Side-chain changes in a nanobody designed against a bacterial lyase family enzyme

The starting design was a 120-residue nanobody, modelled against a largely helical patch of a bacterial enzyme of the catechol 2,3-dioxygenase-like lactoylglutathione lyase family. All structures and effects described here are computed predictions, plausible but untested by experiment.

Target sequence: MAPQVSALDHLVLTVSDPEASVAFYTRVLGMRAERFLPADGTTRTALLFGAQKINLHVAGSEFAPHARAPRPGSADLCFLSPAPLSDWRAHLGALGVAVEEGPVPRTGATGPILSIYVRDPDGNLIEIANPAP

Starting binder, numbered sequentially rather than by an antibody scheme: EVQLVESGGGLVQPGGSLRLSCAASGFTSRILAMAWFRQAPGKEREFVAESVYIYRPIYGASVVGRFTMSRDDSKNTVYLQMNSLRAEDTAVYYCAAEDFEYLGTKYHYWGQGTLVTVSS

Here is the predicted structure of the unmutated complex.
């Protein structure tokens, strides 16, 4: 039997302003942030949610090896949430974060979802989704 | 050394106003968030307001519409404008902060508090 992957463990997001990204992903999206120190001694930031993480690279100072053409603003990411989209809209509205689109139905990896869209500090497209029945 | 120093507390009549200040000093990194909490005698500490980065302040349900938080980044100072005060607002008000150095430790820094008494 051929070998297979089973899950996405983490991804790397290249960002222009890591403080802006940390503020967005932690306080707007509710992730946790951690700093960690690899063997090479450089400090790195991870954003943790569920069983996954996002590692941050600062544009122009990417840790090798890295993507061939790392660019801020080039990602479309979809996150699932158990919180109703009505709670998300109230939360985003209170913070002054614009909802660019939604709610709209979409197809998720495990079934239909209902989604809203916002932008992160680099203009990445961020989809926040509830599973639909 | 990091310090948060609250000021502006005092005695005020119901319906009155007060403005609290919290001056932050000694930070070697930027401040991610500043917040106000309060604790009345015999009660759990209660969230009042938070200002994070460039986002609008958010407020606890008991104070929304009456309190306004603002921030002066040139002085590393936050303010809490408290209007339409009620006896239930009587508490010690604490300033708290989180910087980018201690990520994952929400509100690592705390001030000593300032007392607000709302009473006829």

All three binding loops met the target helix carrying Glu19, Ala20, Val22, Ala23 and Arg27. In CDR1, Arg30 formed a salt bridge with target Glu19, and Leu32 rested on Ala23. In CDR2, Tyr55 lay among hydrophobic target residues, and Arg56 made a backbone hydrogen bond with target Leu95. In CDR3, Phe100, Leu103 and Gly104 reached the target strand bearing Ala33 and Arg35. Target Arg27 formed salt bridges with binder Glu50 and Glu98, with binder Lys106 nearby. Each variant was compared with the parent sequence, meaning the best design at that point.

Serine in place of binder Glu101 made no appreciable difference to predicted binding, and the change was not kept. Both side chains only grazed target Arg35, which suggested that the glutamate gained little from the opposite charge nearby.

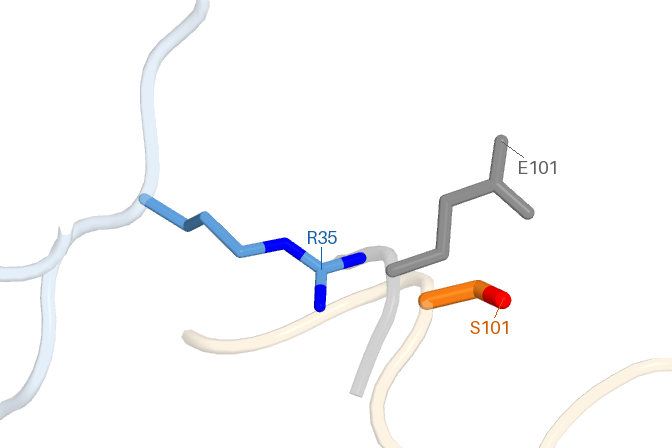
Serine in place of Glu101 beside target Arg35, with the old side chain in gray, the new one in orange and the target in blue. Dashes in these pictures mark polar contacts in a single prediction; the text goes by what most predictions agree on, which may be fewer bonds.

Lysine in place of Tyr55 was strongly disfavored by the calculation. The tyrosine had nestled against target Ala23, Val28, Leu95 and Val97, whereas the variant could not be placed reliably on the target. A flexible, charged side chain was probably a poor substitute for a ring in this nonpolar pocket.

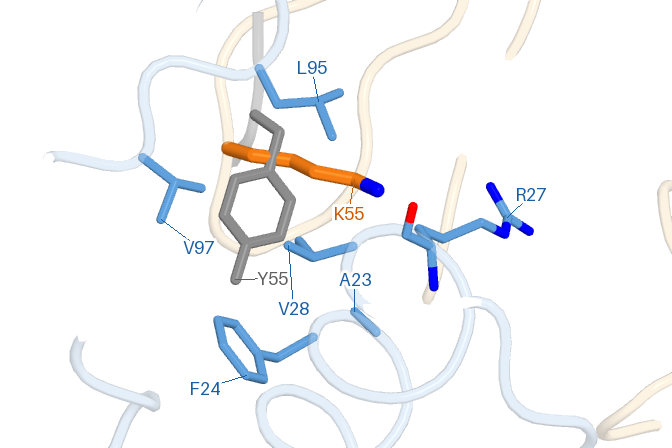
Lysine in place of Tyr55, with target Ala23, Phe24, Val28, Leu95 and Val97.

Aspartate in place of Glu50, tryptophan in place of Tyr53 and lysine in place of Phe100 together gave a large predicted loss. In the parent sequence, Glu50 paired with target Arg27, Tyr53 covered Ala20 and Ala23, and Phe100 lay on Glu19 and Val22. No dependable binding geometry emerged, and the loss could not be assigned to any one change.

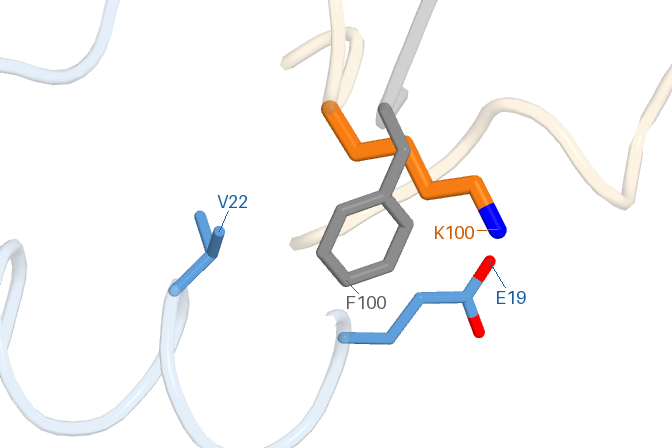
Lysine in place of Phe100, overlaid on the parent's pose near target Glu19 and Val22.

Aspartate in place of Tyr53 was predicted to bind more tightly, and this variant became the parent sequence. The smaller residue kept the contact with target Ala23 and gave up Ala20, while binder Arg56 gained a contact with target Ala94. Removing the ring may have let CDR2 settle differently against the target.

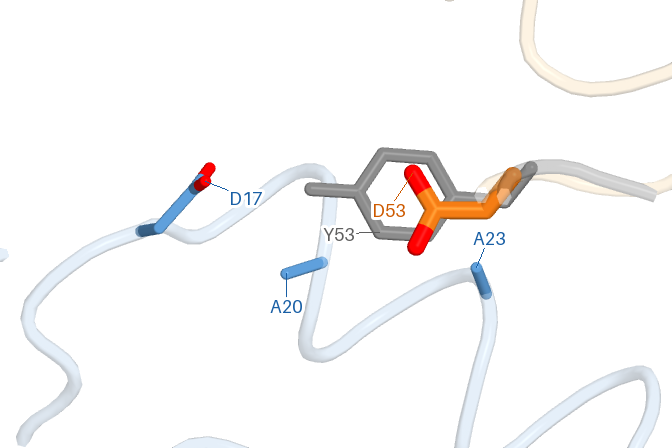
Aspartate in place of Tyr53, with target Asp17, Ala20 and Ala23.

Threonine in place of Val52 was predicted to destabilize the complex. Valine had pressed against target Ala23 and Arg27, but threonine scarcely reached Arg27. Binder Asp53 also lost its contact with Ala23, while Ile54 picked up Ala20. In this parent sequence, exchanging a methyl group for a hydroxyl appeared to loosen the fit around target Ala23.

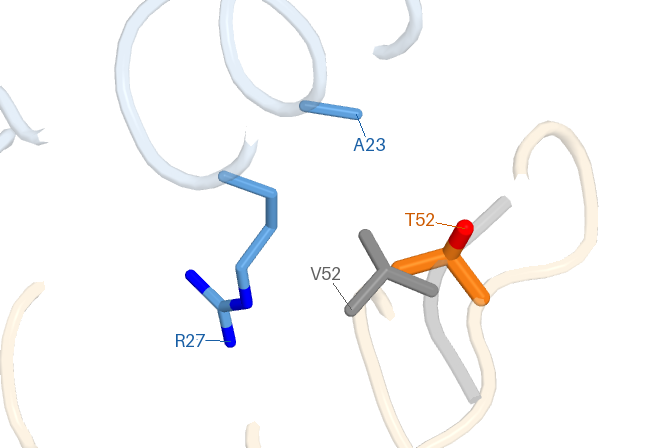
Threonine in place of Val52, with target Ala23 and Arg27.

Leucine in place of Ile54 produced a predicted loss. Neither isomer made a persistent contact with the target from this CDR2 position, so the contacts did not explain the result.

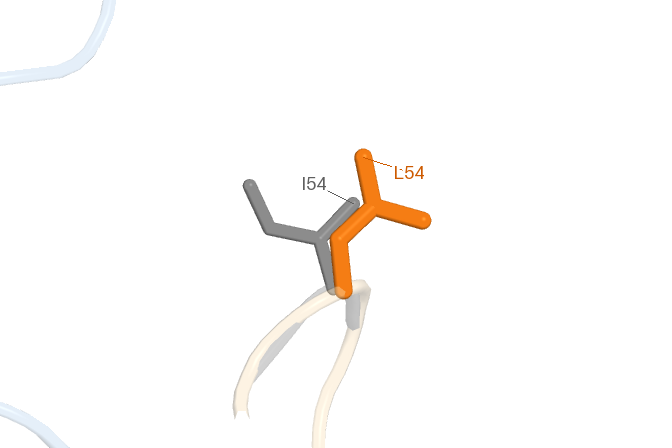
Leucine in place of Ile54, with no target residue near enough to show.

A variant with phenylalanine in place of Pro57, leucine in place of Ile58 and phenylalanine in place of Lys106 was predicted to bind much more weakly. Pro57 and Ile58 had only brushed target Ala94 and Leu95, while Lys106 lay against target Arg27 despite their like charges. The variant had no well-defined position on the target. Either a less rigid CDR2 or a bulky ring beside Arg27 could have contributed.

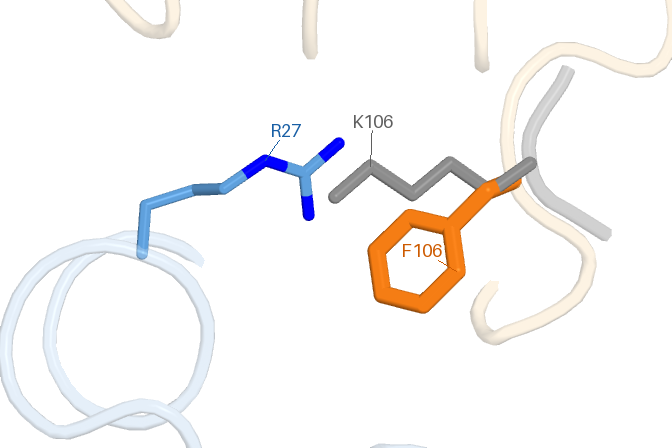
Phenylalanine in place of Lys106, overlaid on the parent's pose beside target Arg27.

Tyrosine in place of Leu103 led to a large predicted loss. The tyrosine retained the leucine's contacts with target Val22, Ala33 and Arg35 and added a hydrogen bond to Thr45, but binder Arg56 lost touch with target Ala94. The larger ring may have shifted the binder at a cost that the new hydrogen bond could not repay.

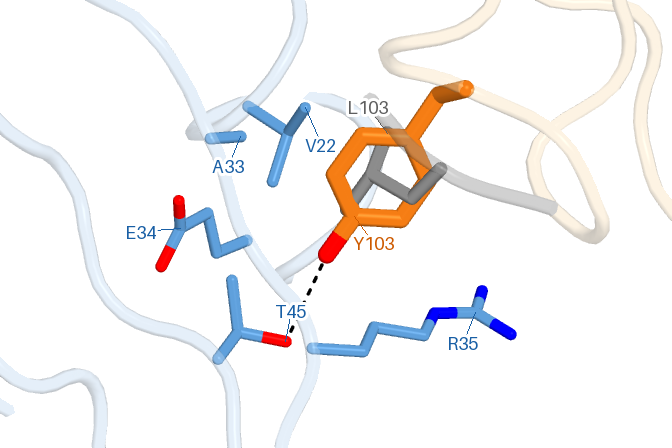
Tyrosine in place of Leu103, with target Val22, Ala33, Arg35 and Thr45.

Tyrosine in place of Asp53, phenylalanine in place of Tyr55 and glycine in place of Glu101 were strongly disfavored as a set by the calculation. Phe55 kept the same pocket contacts, and Gly101 remained at the edge of target Arg35. Tyr53 traded target Ala23 for Glu19, Ala20 and a hydrogen bond to Asp17. Binder Ile54 gained target Ala20, and Arg56 lost Ala94. These modest shifts did not clearly account for so large a loss.

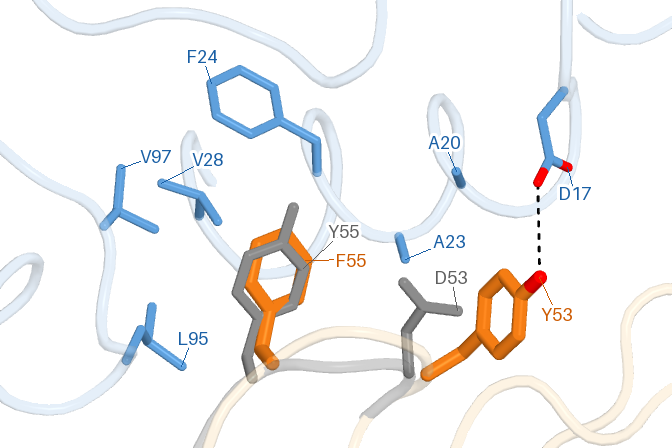
Phenylalanine in place of Tyr55 and tyrosine in place of Asp53, with target Asp17, Ala20, Ala23, Val28 and Leu95.

With methionine in place of Leu32, asparagine in place of Asp53 and serine in place of Gly104, the nanobody was predicted to bind more weakly. Met32 and Asn53 both stayed on target Ala23, the methionine also reached Arg27, and Ser104, like the glycine, only skimmed target Ala33. No lost contact pointed to a cause.

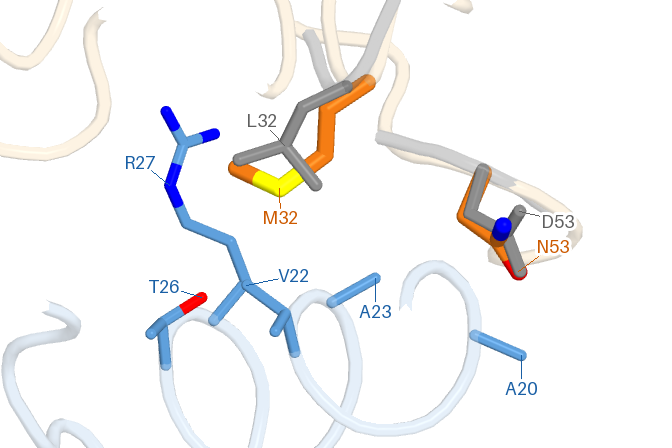
Methionine in place of Leu32 and asparagine in place of Asp53, with target Ala20, Ala23 and Arg27.

Tyrosine in place of Asp53, leucine in place of Ile54 and arginine in place of Lys106 gave a predicted gain, and all three passed into the parent sequence. Position 53 moved from target Ala23 to Glu19, and Leu54 settled on target Ala20, where the isoleucine had made no lasting contact. Arg106 lay against target Arg27 as the lysine had, and binder Arg30 lost a salt bridge with target Asp17. Arginine side chains can stack despite their like charges, which may have helped, but no change was isolated. Leu54 alone and Tyr53 in another combination had both appeared in disfavored variants, so their value may have depended on context.

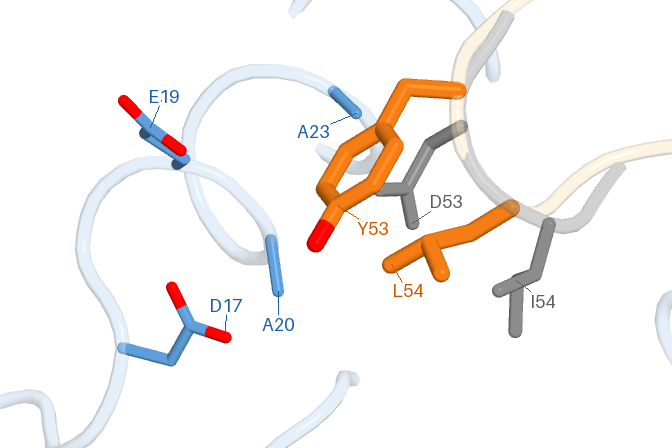
Tyrosine in place of Asp53 and leucine in place of Ile54, with target Asp17, Glu19, Ala20 and Ala23.

Alanine in place of Leu32 was predicted to destabilize the complex severely. The shortened side chain no longer reached target Ala23, and binder Glu50 lost its close packing with target Arg27, although Tyr53 gained Ala20. Because target Ala23 is so small, the binder probably needed a longer side chain to fill the space above it.

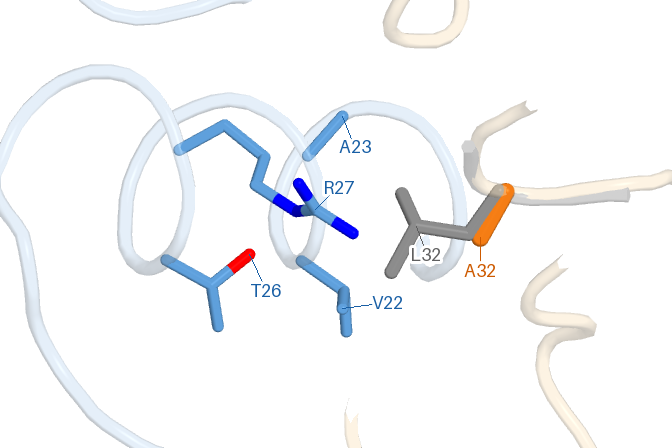
Alanine in place of Leu32, with target Val22, Ala23, Thr26 and Arg27.

Glycine in place of Phe100, valine in place of Leu103 and glutamine in place of Tyr107 brought a large predicted loss. Phe100 and Leu103 had together covered target Glu19, Val22 and Ala33, while Tyr107 sat at the fringe of target Arg27. The calculation found no convincing arrangement for the complex, plausibly because CDR3 had lost so much nonpolar surface.

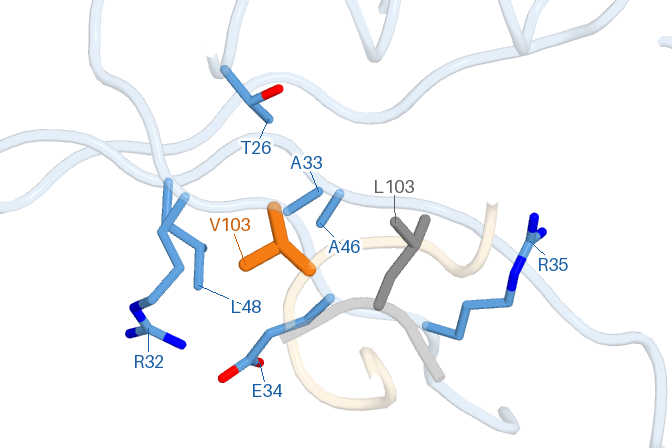
Valine in place of Leu103, overlaid on the parent's pose near target Thr26, Ala33 and Arg35.

Threonine in place of Val52, now in the parent sequence carrying Tyr53, Leu54 and Arg106, left predicted binding essentially unchanged and was not adopted. Both residues rested on target Arg27. Here the valine had no contact with target Ala23 to lose, which might explain why the same change had been costlier earlier.

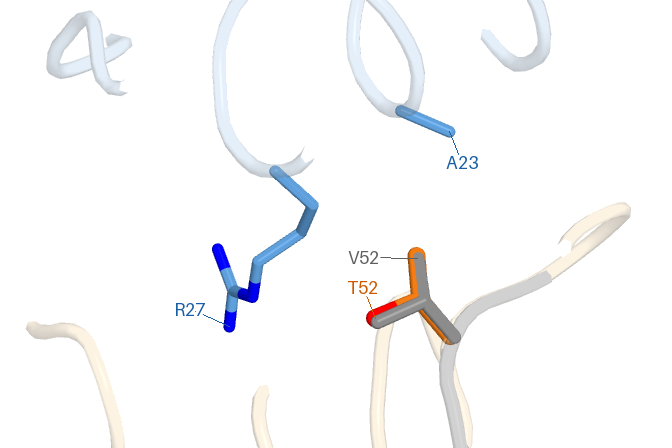
Threonine in place of Val52, beside target Ala23 and Arg27.

Glutamate in place of Tyr55, asparagine in place of Phe100 and serine in place of Leu103 were heavily disfavored by the calculation. The original residues had filled the target pocket around Phe24 and Leu95 and covered the patch around Val22. With polar groups at both sites, no reliable complex was modelled, consistent with a need for hydrophobic contact at one or both.

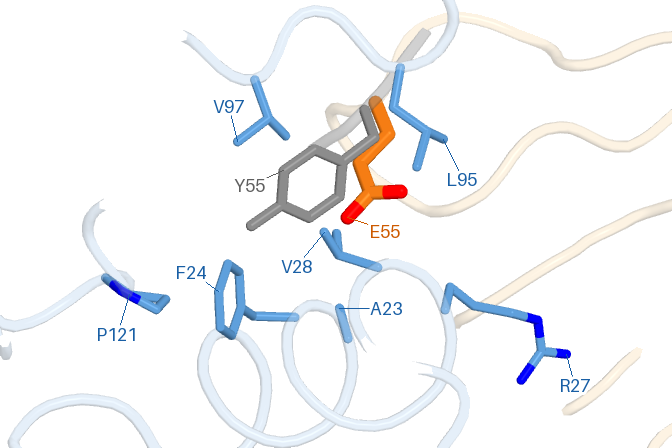
Glutamate in place of Tyr55, overlaid on the parent's pose among target Ala23, Phe24, Val28, Leu95 and Val97.

Valine in place of Thr105 was neutral in the calculation, and the threonine was retained. Neither residue engaged the target consistently, so removing the hydroxyl from this CDR3 position probably had little bearing on the interface.

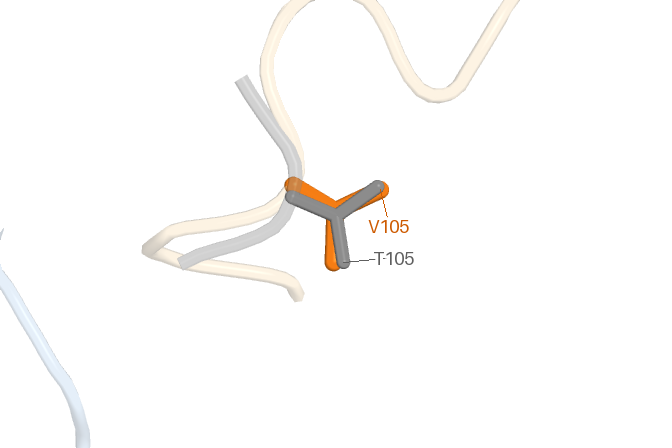
Valine in place of Thr105, with no target residue near enough to show.

Alanine in place of Tyr55 was predicted to weaken binding greatly. The ring had touched target Ala23, Phe24, Val28, Leu95 and Val97, and without it the binder's placement became uncertain. Since alanine introduced no charge, the result suggested that emptying the pocket was damaging in itself.

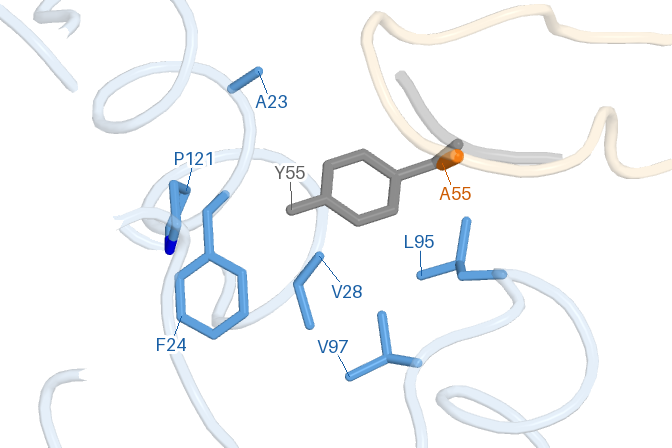
Alanine in place of Tyr55, with target Ala23, Phe24, Val28, Leu95 and Val97.

Lysine in place of Leu32, threonine in place of Tyr55 and lysine in place of Leu103 resulted in a large predicted loss. Leu32 had covered target Ala23, Tyr55 the adjoining pocket, and Leu103 target Val22 and Ala33. The variant adopted no clear binding mode. Charges on nonpolar surfaces and an underfilled pocket were likely causes, though their shares could not be separated.

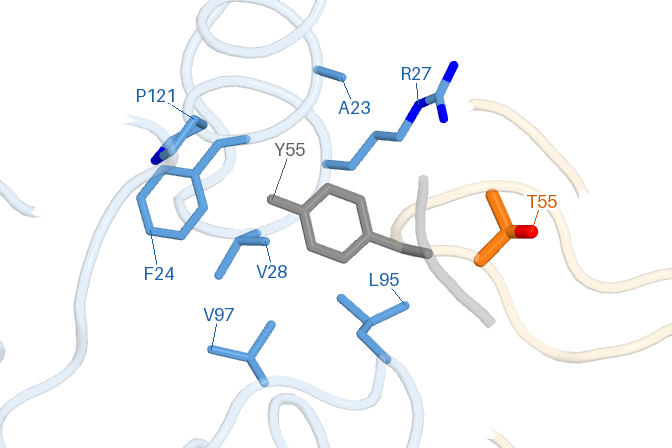
Threonine in place of Tyr55, with target Ala23, Phe24, Val28, Leu95 and Val97.

The best design overall was favored by the calculation over the start. It differed only by leucine in place of Ile54 and arginine in place of Lys106, since position 53 had returned to tyrosine.

Final binder: EVQLVESGGGLVQPGGSLRLSCAASGFTSRILAMAWFRQAPGKEREFVAESVYLYRPIYGASVVGRFTMSRDDSKNTVYLQMNSLRAEDTAVYYCAAEDFEYLGTRYHYWGQGTLVTVSS

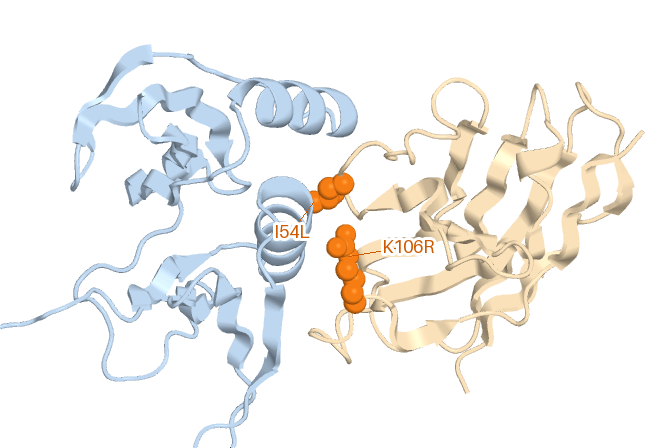
The whole final complex, with the target in pale blue, the binder in pale orange and the side chains that differ from the start as orange spheres.

Taken together, the predictions favored a binder that covered the target's nonpolar surfaces with side chains of matching size. The clearest preferences were an aromatic ring at binder position 55 for the pocket lined by target Phe24, Val28, Leu95 and Val97, leucine at 32 over target Ala23, and leucine at 103 against target Val22 and Ala33. The favored designs also kept binder Phe100, the Glu50 and Glu98 pair around target Arg27, Arg30 beside target Glu19, and Arg56 at target Leu95, although none of these was changed alone. Leu54 and Arg106 were favored as part of a combination with Tyr53, and positions 101 and 105 each tolerated a substitution. The predictions argued against small or charged residues at 55, a short side chain at 32 and a bulky tyrosine at 103, even where it added a hydrogen bond.